The target was an mRNA interferase from an Actinomycetota bacterium, with the sequence: MIYRRQVWLVSLDEETIGREQSGTRPALVLSNNDFNSRSNSGLVVIIPITTSIRPMASHVPVKQPEGGLMYDSSIMCEQVKSISTERLIRPFGTVSEATIGKVEEIISVLLELPF

The starting design was a 64-residue minibinder: DRTKFLKELLKAAIETVKYLKKLIKKEEKKNGKGSKKYKYYKEQAYRYAQLVEIIERQLARANQ

Structure prediction before any mutation:
């Protein structure tokens, strides 16, 4: 089952343009549980995770072992995307409520959502 | 507190622009303005400069 706040290993090996993240990497599930379990499209909204730590405003740090991550990492909120659930390989773990809260706040700013 | 969050994010966005400007200068010196990395960093610097403006608008609304 695919749940919000889970970290999954995902395949992002489609052709990309620019600096989009590609290859096999961890990703945070952001879509809600009802969407993930009842979607007829077989889609999930995720945010890729990187071990390349940079001082980017839209990145949320995650210290290992949170979310089942083996290395200190960053959640790259600006790279939020919809992918096929078939791209989800295996679960690693779940991030804390505090971590998903920071992600939600940044996403709300990026998308200009109301408070 | 949403205002505190926005102020901290504003500071981080300004620092992101400064960081990207340093990368732009380094890449220009090394590989010139035709480099794919140069163009990418320029685009990112523009994107984060726009984020600064977005946050400033949201801060202005929070003070109404």
């Amino acid at each position: 089952m695919i749940y919000r706040r889970q970290v999954w290993l995902v395949s992002l090996d489609e052709e990309t343009i620019g600096r989009e993240q590609s290859g096999t990497r961890p990703a945070l599930v952001l879509s809600n549980n009802d969407f993930n379990s009842r979607s007829n499209s077989g889609l999930v909204v995720i945010i890729p995770i990187t071990t390349s730590i940079r001082p980017m405003a839209s990145h949320v740090p995650v210290k290992q072992p949170e979310g089942g991550l083996m290395y200190d990492s960053s959640i790259m909120c600006e790279q939020v995307k919809s992918i096929s659930t078939e791209r989800l390989i295996r679960p690693f773990g779940t991030v804390s409520e505090a971590t998903i809260g920071k992600v939600e706040e940044i996403i709300s700013v990026l998308l200009e959502l109301p408070f | 507190d949403r205002t505190k969050f926005l102020k901290e994010l504003l500071k981080a966005a300004i620092e992101t622009v400064k960081y990207l400007k340093k990368l732009i200068k380094k890449e220009e010196k090394k590989n010139g303005k035709g480099s794919k990395k140069y163009k990418y960093y320029k685009e990112q610097a523009y994107r984060y400069a726009q984020l600064v403006e977005i946050i400033e608008r949201q801060l202005a609304r929070a003070n109404q």

The site centred on two parts of the target: a mostly loop stretch around P55, M56, A57 and S58, and a helix carrying E105, I106, S108, V109 and L110, followed by a tail with E112 and F115. Both of the binder's helices lay against this surface. All structures and binding outcomes described here were computed, not measured.

The first step, F5→H/A13→G/Y40→K, was compared with the starting design as the reference. In binder helix 1, F5 had rested against target E105 and I106, and A13 had grazed target A57; in helix 2, Y40 had met target R19. The variant came out behind in the prediction and could not be placed reliably. A more polar ring at position 5 or a helix-loosening glycine may have contributed, but the substitutions were not separated.

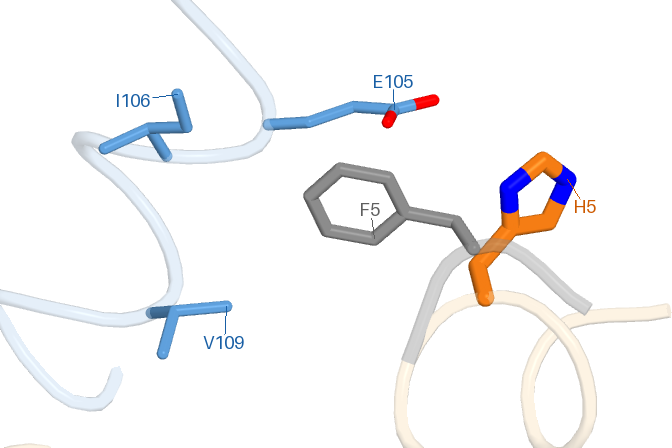
Binder F5→H is shown with the old side chain in gray, the new one in orange, and target E105, I106 and V109 in blue. Each close-up shows one of several predicted models, with close polar atoms joined by dashes; the text counts only contacts that most of the models share.

K36→A shortened a helix 2 lysine that had no steady contact with the target. Predicted affinity was about the same, and the reference stayed. The pose was uncertain, but the lysine seemed to contribute little.

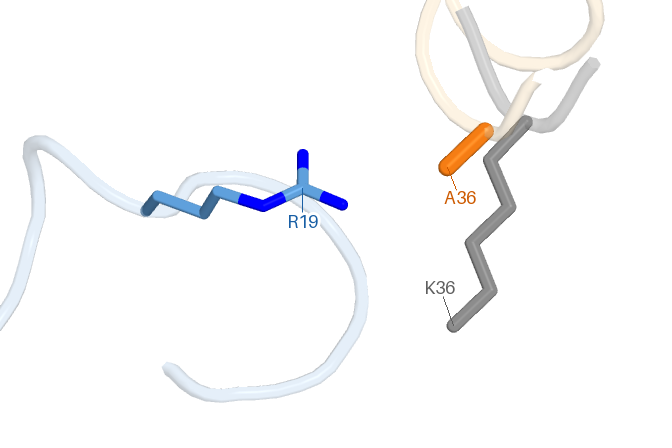
Binder K36→A is shown with target R19.

F5→E/L9→F/A13→P altered three successive turns of helix 1. Binder F5 had touched target E105 and I106, L9 had sat between target A57 and V109, and A13 had just reached A57. The set was predicted to impair binding and was dropped. No dependable pose emerged; a carboxylate near target E105 and a proline within the helix were both plausible liabilities.

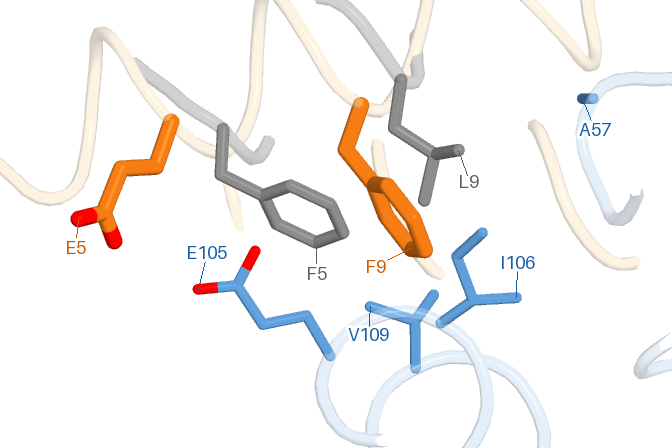
Binder L9→F and F5→E are shown with target A57, E105, I106 and V109, with the variant laid onto the earlier design's pose.

R2→I replaced a helix 1 arginine that hydrogen-bonded to target S108 and leaned on target F115. The prediction was essentially unchanged, and R2 was retained. With the pose unresolved, the contacts could not explain why losing the polar group cost so little.

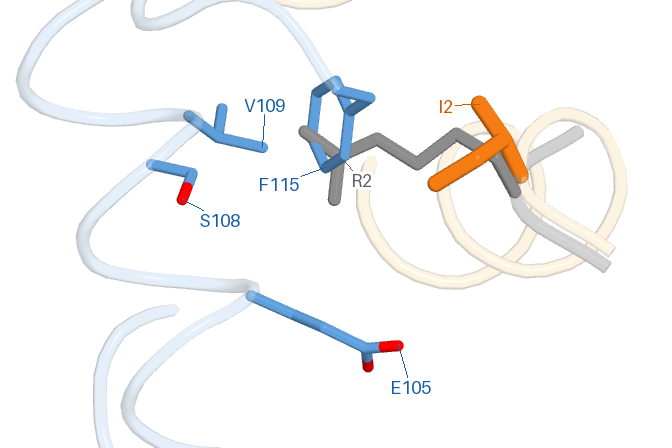
Binder R2→I is shown with target E105, S108, V109 and F115.

L9→R changed the helix 1 leucine lying against target A57 and V109. Predicted affinity was lower, so the leucine stayed. The variant had no settled placement, but a charged group probably suited these nonpolar neighbours poorly.

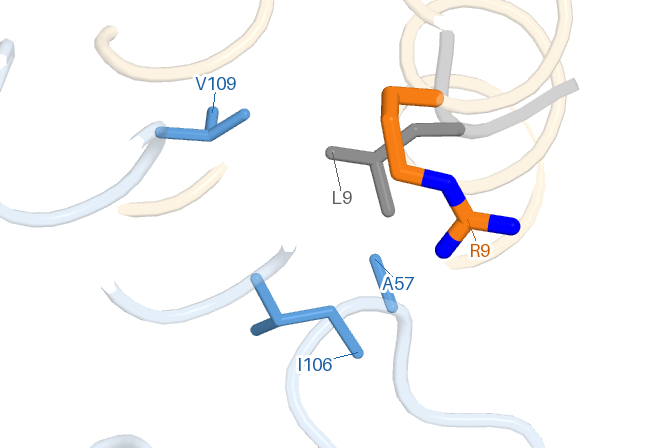
Binder L9→R is shown with target A57, I106 and V109.

R47→F put a ring at a helix 2 position that had made no consistent target contact. It was predicted to improve binding and became the reference. Binder F47 lay against target E78, and binder Y48 gained a contact with target A57. The ring probably extended the packed surface, perhaps using the carbon stem of the glutamate.

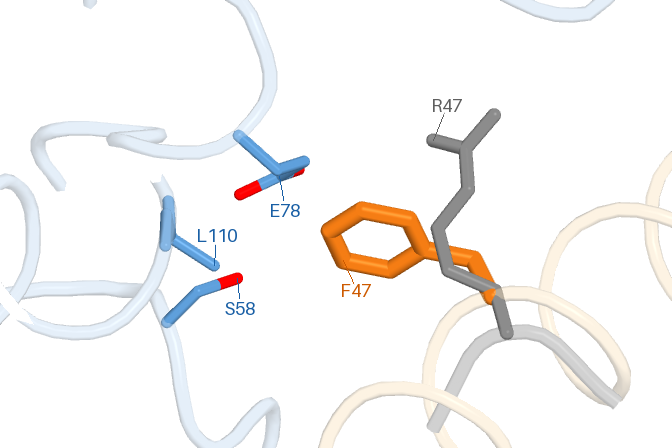
Binder R47→F is shown with target S58, E78 and L110.

T16→I/I54→A/I55→M involved both binder helices. In helix 1, T16 had hydrogen-bonded to the backbone of target P55 and A57 and touched M56. In helix 2, I54 had rested on target E112, and I55 had brushed target V109. The variant came out far behind in the prediction, without a reliable pose, and was discarded. Isoleucine cannot make the hydrogen bonds of threonine's hydroxyl, a likely cost, although the other substitutions may have shared in the loss.

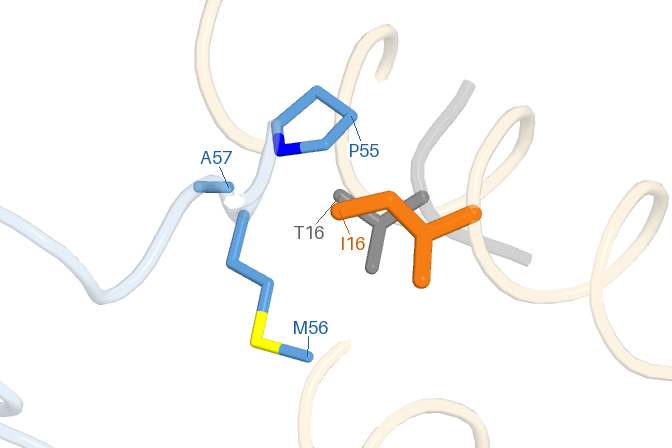
Binder T16→I is shown with target P55, M56 and A57.

In F5→V/A13→F/E43→V, binder F5 had covered target E105 and I106, A13 had lightly touched target A57, and E43 in helix 2 had no regular partner. Predicted affinity was much lower, and the reference stood. The model gave no trustworthy arrangement. Lost packing at position 5 and crowding at position 13 were possible causes.

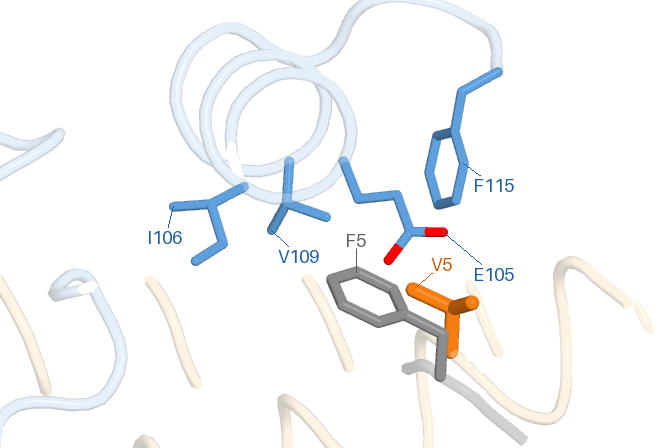
Binder F5→V is shown with target E105, I106, V109 and F115.

E53→A removed a helix 2 charge that made no lasting contact with the target. It came out about level in the prediction and was not adopted. The alanine found no partner either, consistent with a position outside the interface.

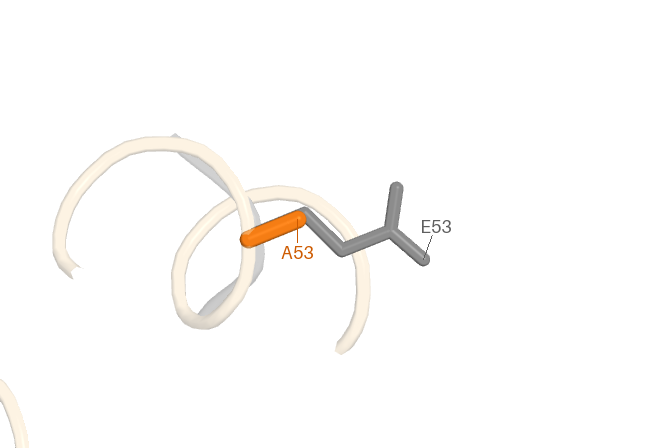
Binder E53→A is shown, with no target residue close enough to be drawn.

The next step was A13→I/Y19→Q/Q58→M. In binder helix 1, A13 had skimmed target A57, and Y19 had lain against target P55 and M56. In helix 2, Q58 had touched target V109 and hydrogen-bonded to its backbone. The combination was predicted to impair binding greatly and was set aside. Its pose was unclear, and the loss could have reflected bulk at position 13, the missing ring, the missing amide or several of these.

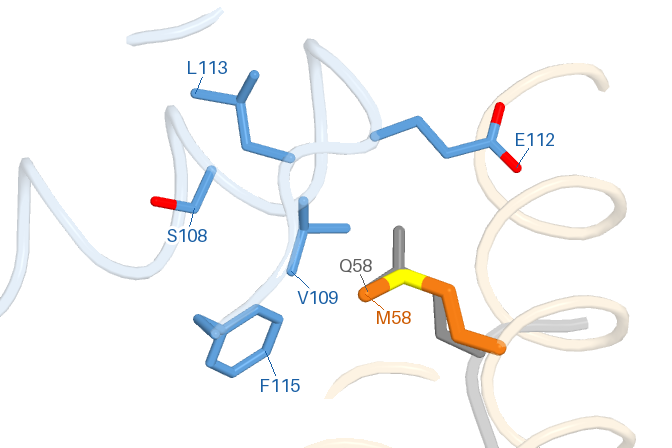
Binder Q58→M is shown with target S108, V109, E112, L113 and F115.

Q44→E changed a helix 2 glutamine in glancing contact with target R54 and M56. Predicted affinity was much higher, and this variant, which also carried F47, became the reference. Binder E44 formed a salt bridge with target R54. Because glutamate and glutamine are nearly the same size, the gain most likely came from the complementary charge.

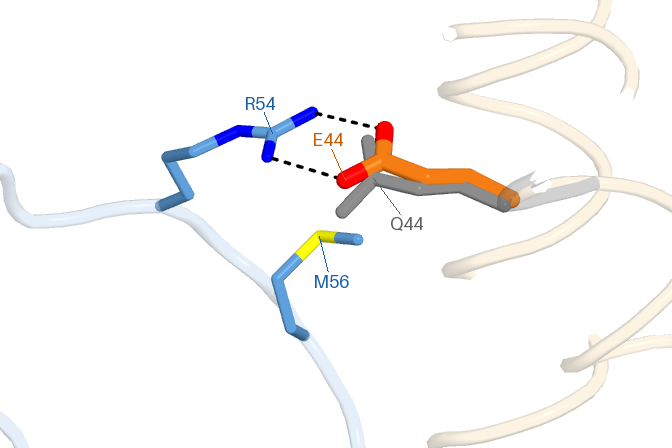
Binder Q44→E is shown with target R54 and M56.

D1→S altered the loop residue at the binder's N terminus, which had no steady target contact. The prediction hardly moved, and D1 remained. Serine also stayed out of the interface, which probably accounted for the indifference.

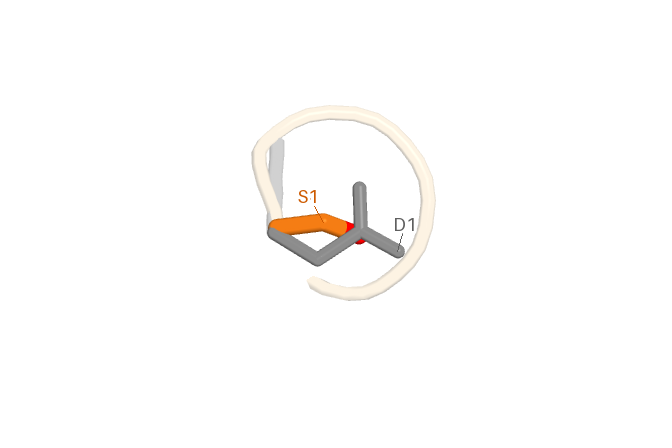
Binder D1→S is shown, with no target residue near enough to appear.

A12→R lengthened a helix 1 side chain that sat against target A57. Predicted binding was about equal to that of the reference, which was kept. The arginine preserved that contact and added hydrogen bonds to the backbone of target A57 and H59. The cost of ordering and desolvating a long, charged side chain may have offset them.

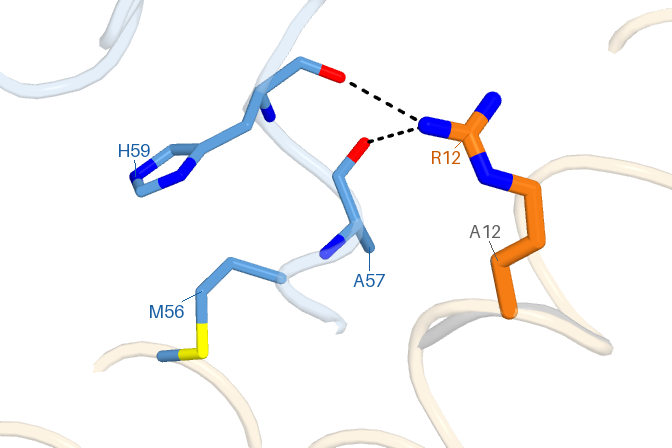
Binder A12→R is shown with target M56, A57 and H59.

Y19→P replaced the helix 1 tyrosine covering target P55 and M56. It came out far behind in the prediction and was not carried forward. No clear pose was obtained. Proline both removed the ring and probably distorted the helix, so the value of the ring alone remained uncertain.

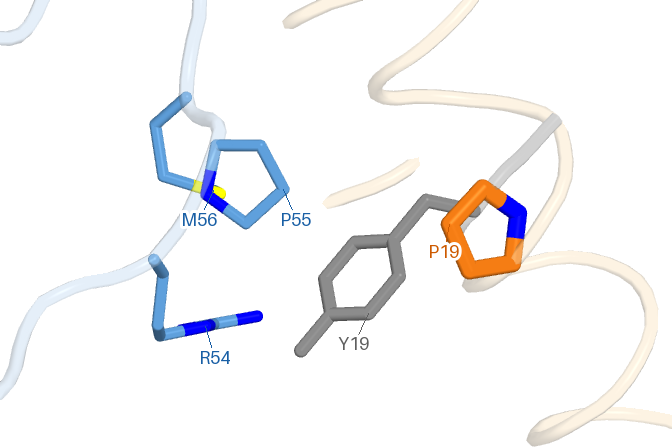
Binder Y19→P is shown with target R54, P55 and M56.

In A12→M/Y41→R/Y48→L, binder A12 had contacted target A57. In helix 2, Y41 had only grazed target R54, while Y48 had pressed against target M56 and hydrogen-bonded to S58. Predicted affinity was much lower, and the reference was retained. The variant could not be positioned with confidence. Losing the ring and hydroxyl of Y48 was a reasonable explanation, though that substitution was never tried alone.

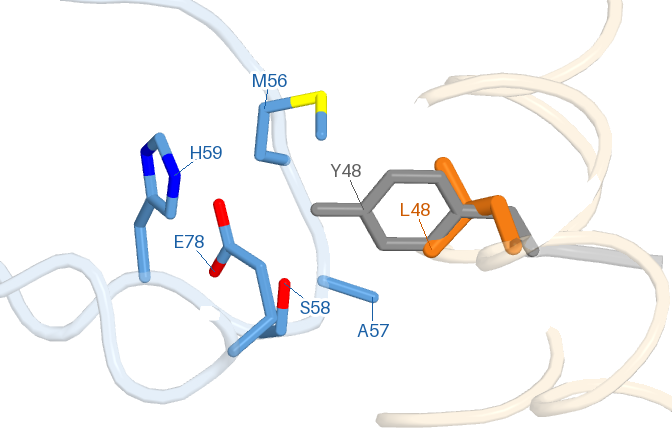
Binder Y48→L is shown with target M56, A57, S58, H59 and E78.

L9→F/K26→E/I54→S changed two positions in helix 1 and one in helix 2. Binder L9 had touched target A57 and V109, K26 had no stable contact, and I54 lay against target V109 and E112 in the reference. The variant came out ahead in the prediction and became the reference. Binder F9 kept the leucine's partners and also reached target S58 and I106, S54 hydrogen-bonded to target E112, and E26 remained unengaged. Binder F5, L6 and I55 gained packing against target V109. Fuller nonpolar packing and a polar partner for E112 may both have helped, but neither was isolated. The earlier loss with L9→F therefore more likely arose from the accompanying F5→E and A13→P.

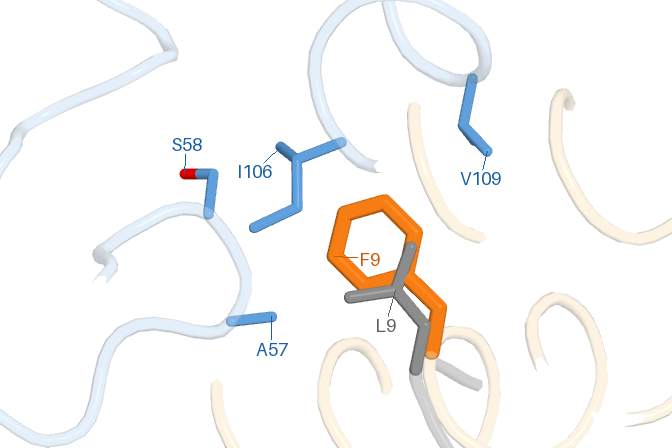
Binder L9→F is shown with target A57, S58, I106 and V109.

The best design overall carried L9→F/K26→E/Q44→E/R47→F/I54→S. Its predicted affinity was much higher than that of the starting design, and its interface was modelled with confidence. Its sequence was: DRTKFLKEFLKAAIETVKYLKKLIKEEEKKNGKGSKKYKYYKEEAYFYAQLVESIERQLARANQ

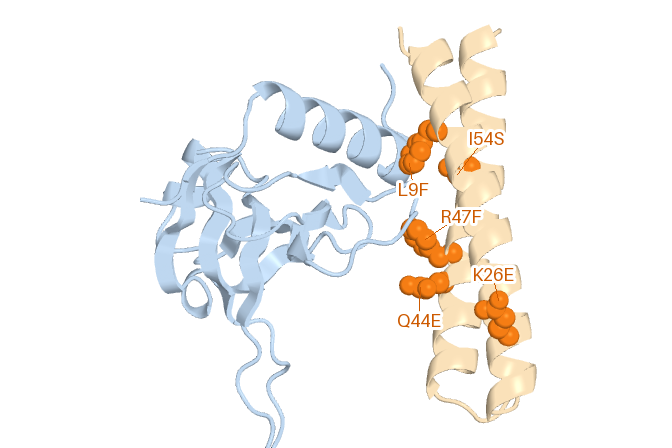
The whole final complex is shown with the target in pale blue, the binder in pale orange, and the side chains that differ from the start as orange spheres.

The predictions favored a binder that joined the target's loop and helix with nonpolar packing. Phenylalanines at binder positions 5 and 9, supported by L6, L51 and I55, covered target I106, V109 and L110. Binder Y19, L20 and Y48 gathered around target M56, while the hydroxyls of T16 and Y48 bonded to the target's loop backbone and S58, respectively. The clearest individual preferences were an acid at binder position 44, facing target R54, and phenylalanine over arginine at 47, beside target E78. Toward the target's tail, the favored design used polar side chains: binder S54, R57 and R61 engaged target E112, and binder R2 and Q58 bonded to nearby target backbone.

The predictions disfavored arginine at binder position 9 and proline within helix 1. They also went against every variant that replaced binder F5, A13, T16, Y48 or Q58, though only in combined substitutions, so these are residues to keep by default rather than proven requirements. Single changes away from the interface and extra hydrogen bonds from position 12 brought no predicted gain.